# Sequence changes in a minibinder against an ASCH domain-containing protein

The target is the ASCH domain-containing protein from *Mesorhizobium*; the sequence shown may be one domain of it.

Target sequence: MNFQFQDTAAGIEECLQQLRTQLAQEYPDIPSVARRRFVMAAHLATKVLRREKCTTIRFDKNAVEYPAGSILPLYALEEGQHHGEARCMADLALHGVRYEQVDDLTEDDALADGFNSKEELIDTLESFYGQLAPADVVCIYNFSLIQMGPHRNAHIRHATAEMLSV

Starting 68-residue minibinder, the first reference: MIKLEEILELFDDIREAVRRHRRRLEESGEATEETIARLDELFENFFELAEIVFKKRGLDIREYLRRR

In silico complex, binder last:
């Protein structure tokens, strides 16, 4: 069987969804939700560790809605590091996800995301995603810090770095 | 039933697609922490699935890849 996909994140994701569907027919214990990690600039990850940041906001039309209580690792990336050099800093428990138009984001949303104002939040999001329209929809993951520590998925992270380097 | 050879071929295809897409993002100025993290996560998700399939058949995908 041939898997066809476009050379884009969306195309690769579609391919993985097709593969997962086929494998579930053969192996019912295949994980039903794609594993994800939160990767942040180290200074934002530090705010999470200090409990000054309890959300992360993503502009992603294909956001994964993890079940409440899902645990995802937080990775920190220092300036100038390759993505494979990111270090796992903590585990986060997701409490939920909500969707807001950019124009509807509040000062309280900005504070929860670790910023001093909505303007600082928007500037930061636009540095990541380019200009955002007021009606654009972002997803807001709300979480709490469970435990600081480096290596919940270390075997996967290590394998990925090795495979990408060859 | 998916064949192991198809998994290995898909591994090569996804690896090269991740490399090409990252290069395009870098050349266009769209390579950000989030866009690169998305690509790495997709590859990690694929590798996890592939490893499960090999393990279910009593095999180790890392040994197969190391020998190539």
């Amino acid at each position: 069987m041939n898997f066809q996909f476009q050379d884009t994140a969306a195309g690769i994701e579609e391919c993985l969804q097709q593969l997962r569907t086929q494998l579930a027919q053969e192996y019912p214990d295949i994980p039903s939700v794609a594993r994800r990690r939160f990767v942040m600039a180290a200074h934002l990850a530090t705010k999470v560790l200090r409990r000054e940041k309890c959300t992360t906001i993503r502009f992603d039309k294909n956001a994964v809605e993890y079940p409440a209580g899902s645990i995802l690792p937080l990775y920190a990336l220092e300036e100038g590091q390759h993505h494979g050099e990111a270090r796992c800093m903590a585990d986060l428990a997701l409490h939920g996800v909500r969707y807001e138009q950019v124009d509807d984001l509040t000062e309280d949303d900005a504070l929860a995301d670790g910023f001093n104002s909505k303007e600082e939040l928007i500037d930061t999001l636009e540095s990541f995603y380019g200009q955002l329209a007021p009606a654009d929809v972002v997803c807001i993951y709300n979480f709490s810090l469970i435990q600081m520590g480096p290596h919940r998925n270390a075997h996967i992270r290590h394998a990925t770095a090795e495979m990408l380097s060859v | 039933m998916i064949k192991l050879e198809e998994i290995l071929e898909l591994f090569d295809d996804i690896r090269e697609a991740v490399r090409r897409h990252r290069r395009r993002l870098e050349e266009s100025g769209e390579a950000t922490e989030e866009t690169i993290a998305r690509l790495d996560e997709l590859f990690e998700n694929f590798f996890e699935l592939a490893e499960i399939v090999f393990k279910k058949r009593g095999l180790d995908i890392r040994e197969y890849l190391r020998r190539r």

All structures, contacts and effects below are computed, not measured; each effect comes from comparing how a structure prediction model scores the interface with and without the changes.

## 1. Arg15→Leu, His21→Asn, Phe47→Met

Two changes fall in helix 1 (Arg15→Leu, His21→Asn) and one in helix 2 (Phe47→Met). In this variant, recognition of the target is predicted to be better, and it becomes the reference. Arg15 makes only marginal contact with the target, whereas Leu15 packs against target Met163. His21 hydrogen-bonds to the backbone of target Asp7; Asn21 keeps that bond, adds one to the Asp7 side chain and still touches Thr8. Met47 loses the contact Phe47 made with Met163. A plausible reason for the gain is that leucine suits the nonpolar Met163 better than arginine does, though the three changes are not separated.

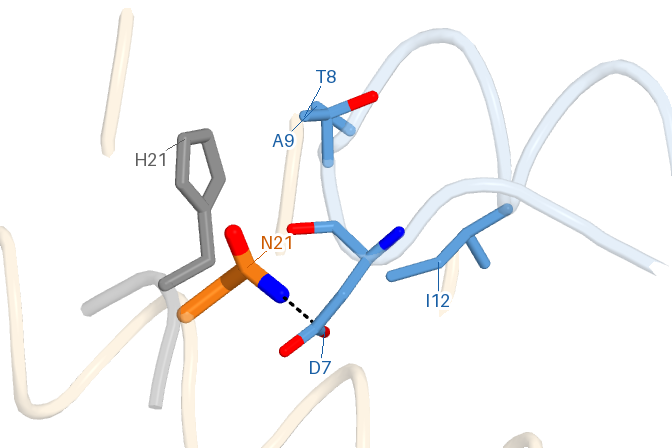
Close-up of His21→Asn, with the old side chain gray, the new one orange and target residues Asp7, Thr8, Ala9 and Ile12 blue. Only one of the repeated predictions is pictured each time, with dashes for its possible hydrogen bonds; the text follows the consensus of the predictions, so the two can differ.

## 2. Ile7→Val, Asn21→Asp

Both changes are in helix 1. Together they may render the binder less potent at binding the target than the reference, by prediction, so the reference stays. Ile7 packs on target Leu23, and the shorter Val7 has no steady contact. Asp21 gives up both hydrogen bonds to target Asp7 and bonds to Thr8 instead. The binder also shifts, and Glu6 loses its hydrogen bond to the backbone of target Met1. The likely problem at position 21 is a negative charge introduced near the negatively charged Asp7.

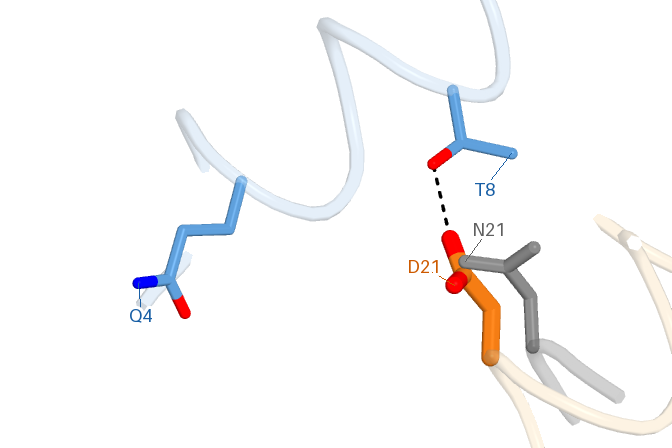
Close-up of Asn21→Asp, with target residues Gln4 and Thr8.

## 3. Ala17→Val, Asp40→His, Leu65→Met

These changes sit in helices 1, 2 and 3 respectively. The predicted outcome is a loss of binding to the target, and the variant is set aside. Val17 keeps the contacts of Ala17 with target Phe5 and Ile12 and adds Asp7. Residues 40 and 65 lie at the margin of the interface before the change, and neither gains a firm contact. The pose moves, and Asn21 loses its packing on Thr8 and its bond to the Asp7 side chain. These contacts do not clearly explain the loss.

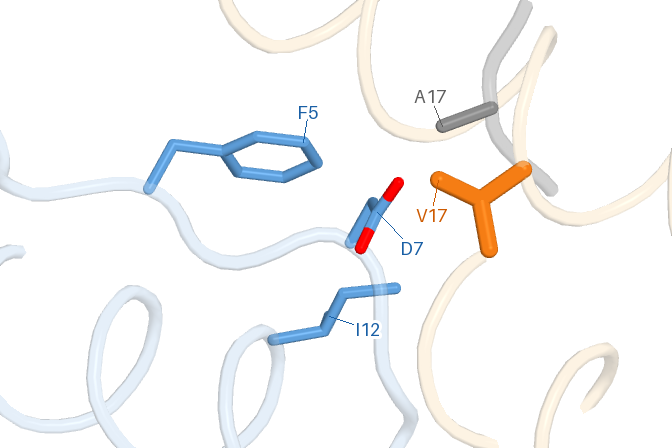
Close-up of Ala17→Val, with target residues Phe5, Asp7 and Ile12.

## 4. Ile14→Trp, Phe43→Ala

One change is in helix 1, the other in helix 2. Binding by this variant is predicted to trail that of the reference by a wide margin, so the reference is unchanged. Ile14 packs on target Phe5, Cys15 and Leu16; Trp14 keeps the first two but exchanges Leu16 for Ile12. Phe43 packs on Thr160 and Met163, while Ala43 reaches only Leu164. Tryptophan may simply be too large for the space that isoleucine fills, although the pair does not show which change costs more.

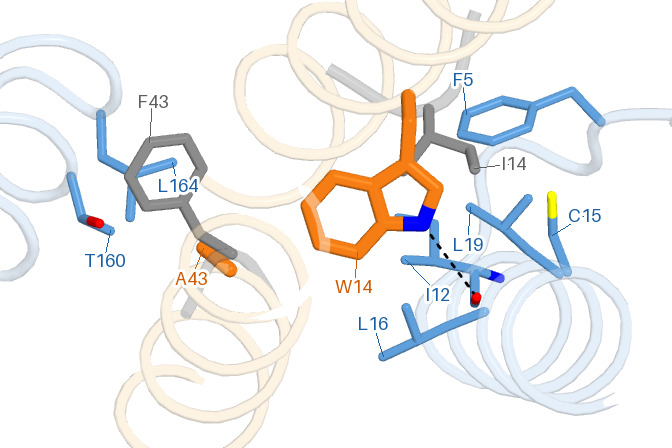
Close-up of Ile14→Trp and Phe43→Ala, with target residues Phe5, Ile12, Cys15, Leu16, Leu19, Thr160 and Leu164.

## 5. Ile14→Phe, Phe43→Thr, Arg57→Leu

Position 14 is in helix 1; positions 43 and 57 are in helix 2. In this variant, recognition of the target is predicted to be poorer, and the reference is kept. Phe14 retains all three contacts of Ile14 and adds target Ile12. Thr43 has no steady contact. Arg57 forms a salt bridge with target Glu26 and a hydrogen bond to Tyr27, and Leu57 makes neither. Losing a positive charge opposite Glu26 is one likely contributor, but its share cannot be separated from the rest.

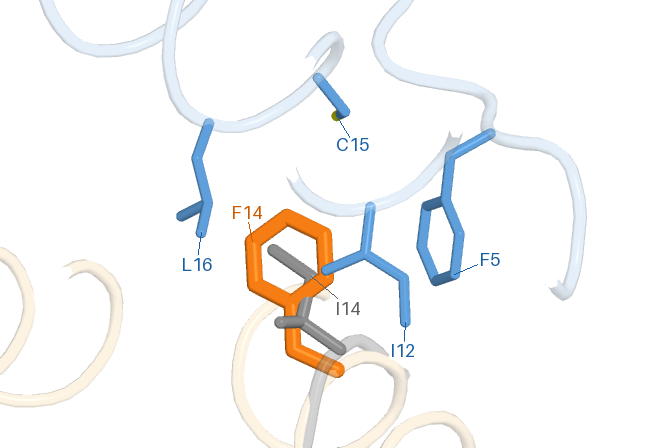
Close-up of Ile14→Phe, with target residues Phe5, Ile12, Cys15 and Leu16.

## 6. Arg20→Asp, Phe46→Tyr, Glu48→Asp

The first change is in helix 1 and the others in helix 2. They may render the binder less potent than the reference at binding the target, according to the model, and are not carried forward. Binder Arg20 forms a salt bridge with target Asp7; Asp20 places a like charge there. Tyr46, like Phe46, only grazes target Leu16. Glu48 pairs with target Arg20 and touches Pro31 and Arg35, whereas Asp48 pairs with Arg35. The clearest candidate for the loss is repulsion between Asp20 and Asp7.

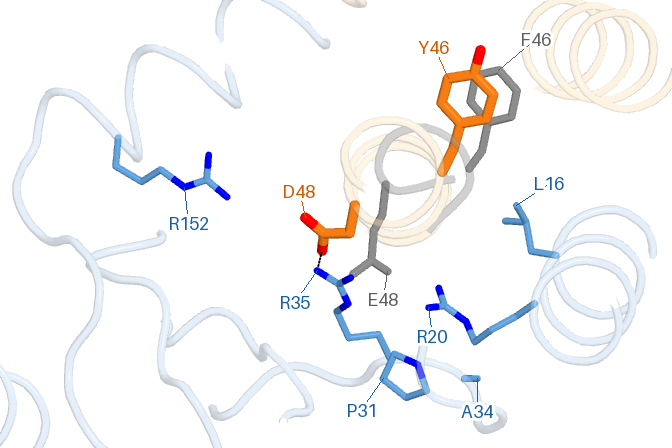
Close-up of Phe46→Tyr and Glu48→Asp, with target residues Leu16, Arg20, Pro31, Ala34, Arg35 and Arg152.

## 7. Ile14→Val, Arg22→Phe, Arg24→His

All three changes are in helix 1. The predicted outcome is no real change in binding to the target, and the reference stays in place. Val14 keeps the contact with target Leu16 but loses Phe5 and Cys15. Phe22 packs on Thr160 where Arg22 packed on Leu164. His24 loses the salt bridge and hydrogen bond that Arg24 made with Asp7. Elsewhere, binder Glu44 gains a salt bridge with target Arg35, which may offset part of what is lost.

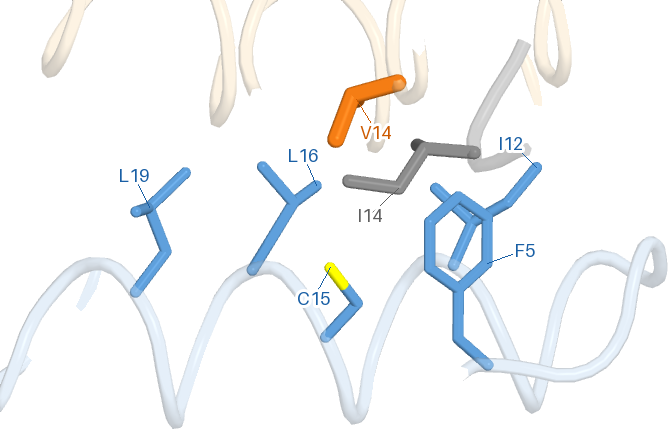
Close-up of Ile14→Val, with target residues Phe5, Ile12, Cys15, Leu16 and Leu19.

## 8. Arg38→Tyr, Glu44→Asp, Asn45→Asp

All three changes are in helix 2. Binding by this variant is predicted to resemble that of the reference, which is retained. Tyr38 replaces the salt bridge of Arg38 to target Glu13 with a hydrogen bond, still packs on Ala9 and adds Gly84. Asp44 loses salt bridges with Arg37 and Arg157 and bonds to Thr160 instead, while Asp45 forms a new salt bridge with Arg37. The even result may reflect this handover: an acidic side chain still faces Arg37.

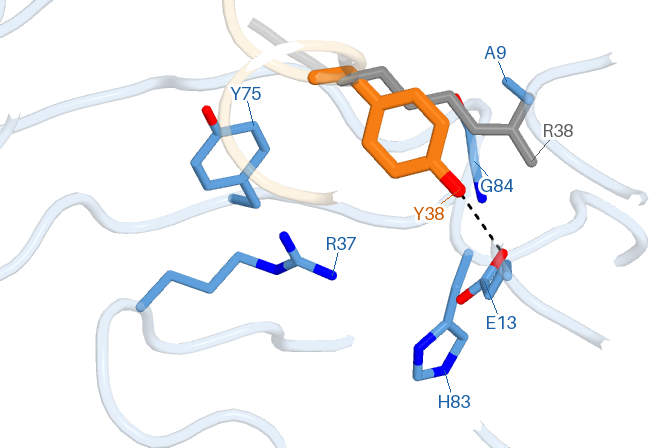
Close-up of Arg38→Tyr, with target residues Ala9, Glu13, Arg37, Tyr75, His83 and Gly84.

## 9. Asn21→Pro, Phe43→Ala

The changes lie in helix 1 and helix 2. In this variant, recognition of the target is predicted to be intact, without improving on the reference, which stands. Pro21 loses the hydrogen bonds to target Asp7 and the contact with Thr8, and neighboring Arg24 lets go of Asp7 too. Ala43 gives up Thr160 and Met163 for Leu164. Binder Met47 now packs on Thr160 and Met163, which may make up for the smaller side chain at 43.

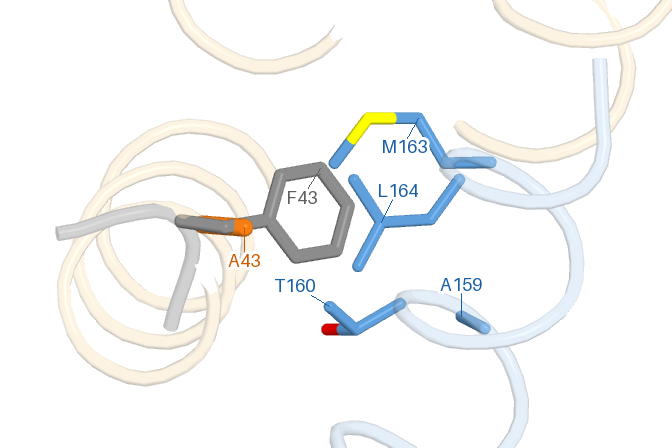
Close-up of Phe43→Ala, with target residues Ala159, Thr160, Met163 and Leu164.

## 10. Glu6→Met, Phe11→Leu, Ala17→Ile

All three changes are in helix 1. They may render the binder less potent than the reference at binding the target, the model suggests, so the reference remains. Met6 loses the hydrogen bond of Glu6 to the backbone of target Met1. Leu11 no longer reaches Leu19, which Phe11 packs on. Ile17 keeps Ile12 but loses Phe5. The pose shifts as well, and the contacts do not show which change matters most.

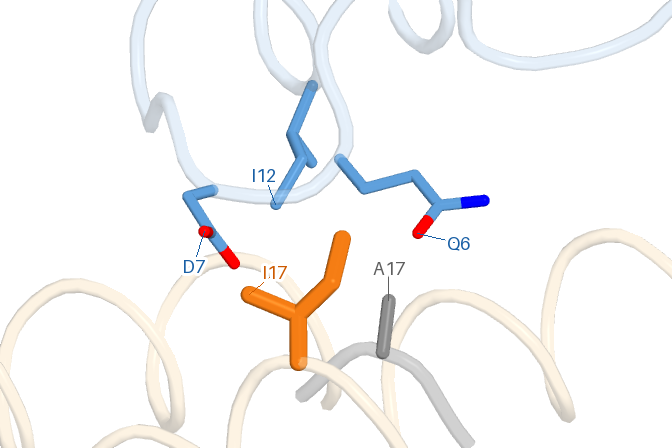
Close-up of Ala17→Ile, with target residues Gln6, Asp7 and Ile12.

## 11. Arg20→Tyr, Glu51→Pro

Position 20 is in helix 1 and position 51 in helix 2. The predicted outcome is a large loss of binding to the target, and the reference is not replaced. Arg20 forms a salt bridge with target Asp7, which tyrosine cannot do; Glu51 lies only at the edge of the interface, near Ile156. The model settles on no reliable placement for this variant, so its new contacts cannot be read. Proline disfavors helix, and its position within helix 2 may be the larger problem.

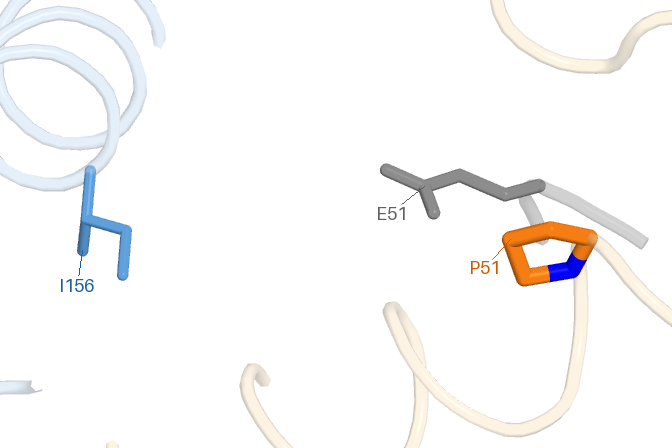
Close-up of Glu51→Pro, with target residue Ile156.

## 12. Arg22→Lys, Glu48→Ser, Leu65→Ala

The changes fall in helices 1, 2 and 3 in turn. Binding by this variant is predicted to resemble that of the reference, which is kept. Lys22 loses the contact of Arg22 with target Leu164, and Ala65 makes no steady contact. Glu48 has a salt bridge with target Arg20 and a hydrogen bond to the backbone of Arg35; Ser48 bonds to the backbone of Ala34 instead. Serine is still polar, which may be enough at this position.

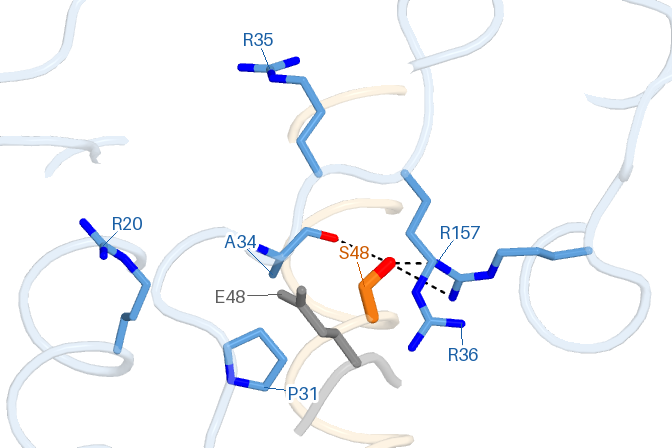
Close-up of Glu48→Ser, with target residues Arg20, Pro31, Ala34, Arg35, Arg36 and Arg157.

## 13. Phe11→Tyr, Glu33→Leu

Position 11 is in helix 1, and position 33 is near the start of helix 2. In this variant, recognition of the target is predicted to be far better, and it becomes the new reference. Tyr11 loses the contact of Phe11 with target Leu19. Glu33 contacts His82 and His83, while Leu33 packs on Ala41, Leu77, Glu78 and Glu79. The pose shifts, and Glu34 now bonds to the backbone of Ala41. Leucine probably suits the nonpolar Ala41 and Leu77 better than a charged side chain would, though the two changes were made together.

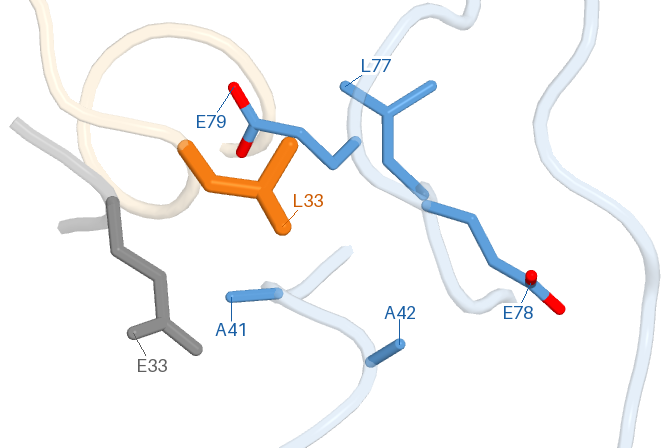
Close-up of Glu33→Leu, with target residues Ala41, Ala42, Leu77, Glu78 and Glu79.

## 14. Ile2→Val, Glu41→Ile, Glu48→Tyr

Position 2 is in the leading loop; 41 and 48 are in helix 2. Together the changes may render the binder much less potent than the reference at binding the target, by prediction, and the reference holds. Val2 keeps target Phe3 and Leu23 but loses the backbone hydrogen bond to Glu26. Glu41 forms salt bridges with Arg36 and Arg58, whereas Ile41 only packs on Arg35. Tyr48 replaces a salt bridge to Arg37 with packing on Pro31 and Arg36. Removing negative charge from an arginine-rich surface is the likeliest cause.

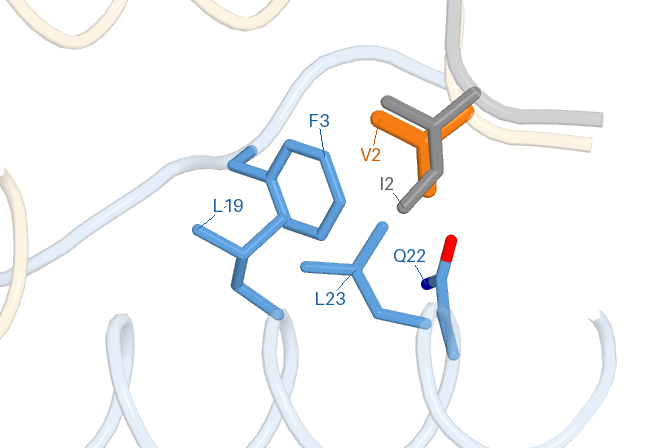
Close-up of Ile2→Val, with target residues Phe3, Leu19, Gln22 and Leu23.

## 15. Leu39→Gln, Glu41→Arg, Phe46→Glu

All three changes are in helix 2. The predicted outcome is a large loss of binding to the target, and the reference stays. In the reference, Leu39 packs on target Phe128, Phe46 packs on Leu16 and Leu19, and Glu41 pairs with Arg36 and Arg58. The model finds no dependable pose for the variant. Arg41 would probably repel those arginines, while the other two changes put polar groups against nonpolar residues.

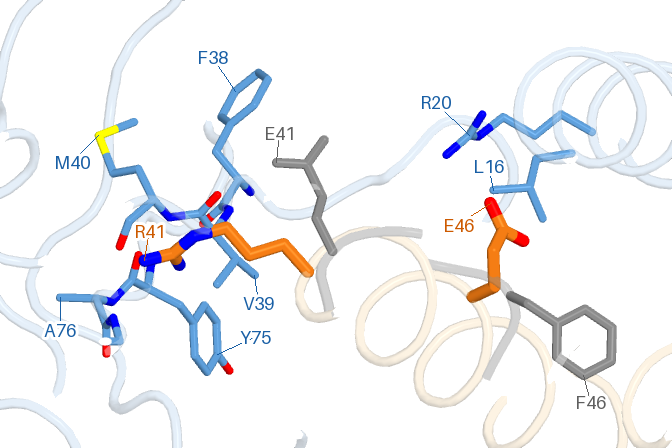
Close-up of Glu41→Arg and Phe46→Glu, with target residues Leu16, Arg20, Phe38, Val39, Met40, Tyr75, Ala76 and Leu77.

## 16. Ile2→Ala, Asp40→Leu

The first change is in the leading loop, the second in helix 2. Binding by this variant is predicted to trail that of the reference by a wide margin, and it is not adopted. Ile2 packs on target Phe3, Gln22 and Leu23, and Asp40 hydrogen-bonds to the backbone of Gly84. No trustworthy pose is predicted with the changes. Alanine offers less nonpolar surface than isoleucine, and leucine cannot make the bond of Asp40; either could contribute.

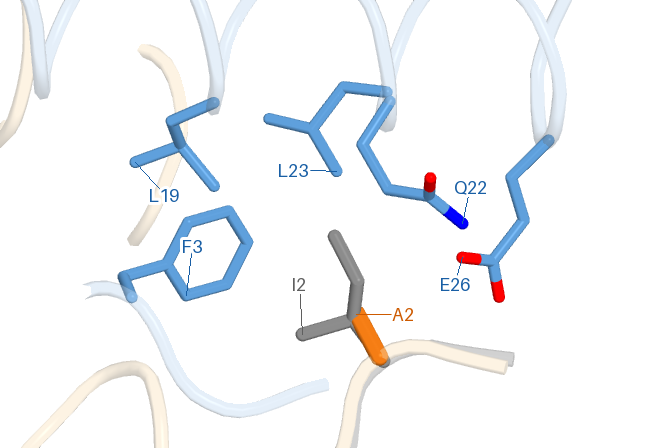
Close-up of Ile2→Ala, with target residues Phe3, Leu19, Gln22, Leu23 and Glu26.

## What this target wants from a binder

The best design overall is the variant from section 13, predicted to bind far better than the starting minibinder.

Final sequence: MIKLEEILELYDDILEAVRRNRRRLEESGEATLETIARLDELFENFMELAEIVFKKRGLDIREYLRRR

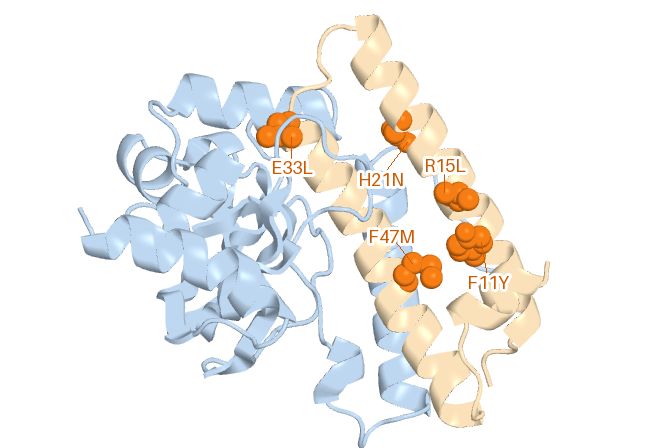
The whole final complex, with the target pale blue, the binder pale orange and the side chains that differ from the start as orange spheres.

The predictions favor a nonpolar helix 2 face with acidic side chains placed to meet arginines. Leu33 packs on target Ala41 and Leu77, Leu39 on Phe128, and Phe46 on Leu16 and Leu19. Glu41 pairs with Arg36 and Arg58, and both replacements tried there, isoleucine and arginine, came in variants predicted to be far worse. In the leading loop, Ile2 seems worth keeping, since valine and alanine each came with large predicted losses.

In helix 1, position 14 appears to want a modest aliphatic side chain: valine was tolerated, while variants with phenylalanine or tryptophan fared worse. A positive charge at position 20 suits target Asp7, and acidic residues at 20 or 21 are best avoided. Positions 43 and 48 look more forgiving, though not of every change. Proline within helix 2 is a poor prospect. Most changes were tested in combination, so these preferences are inferences, not isolated effects.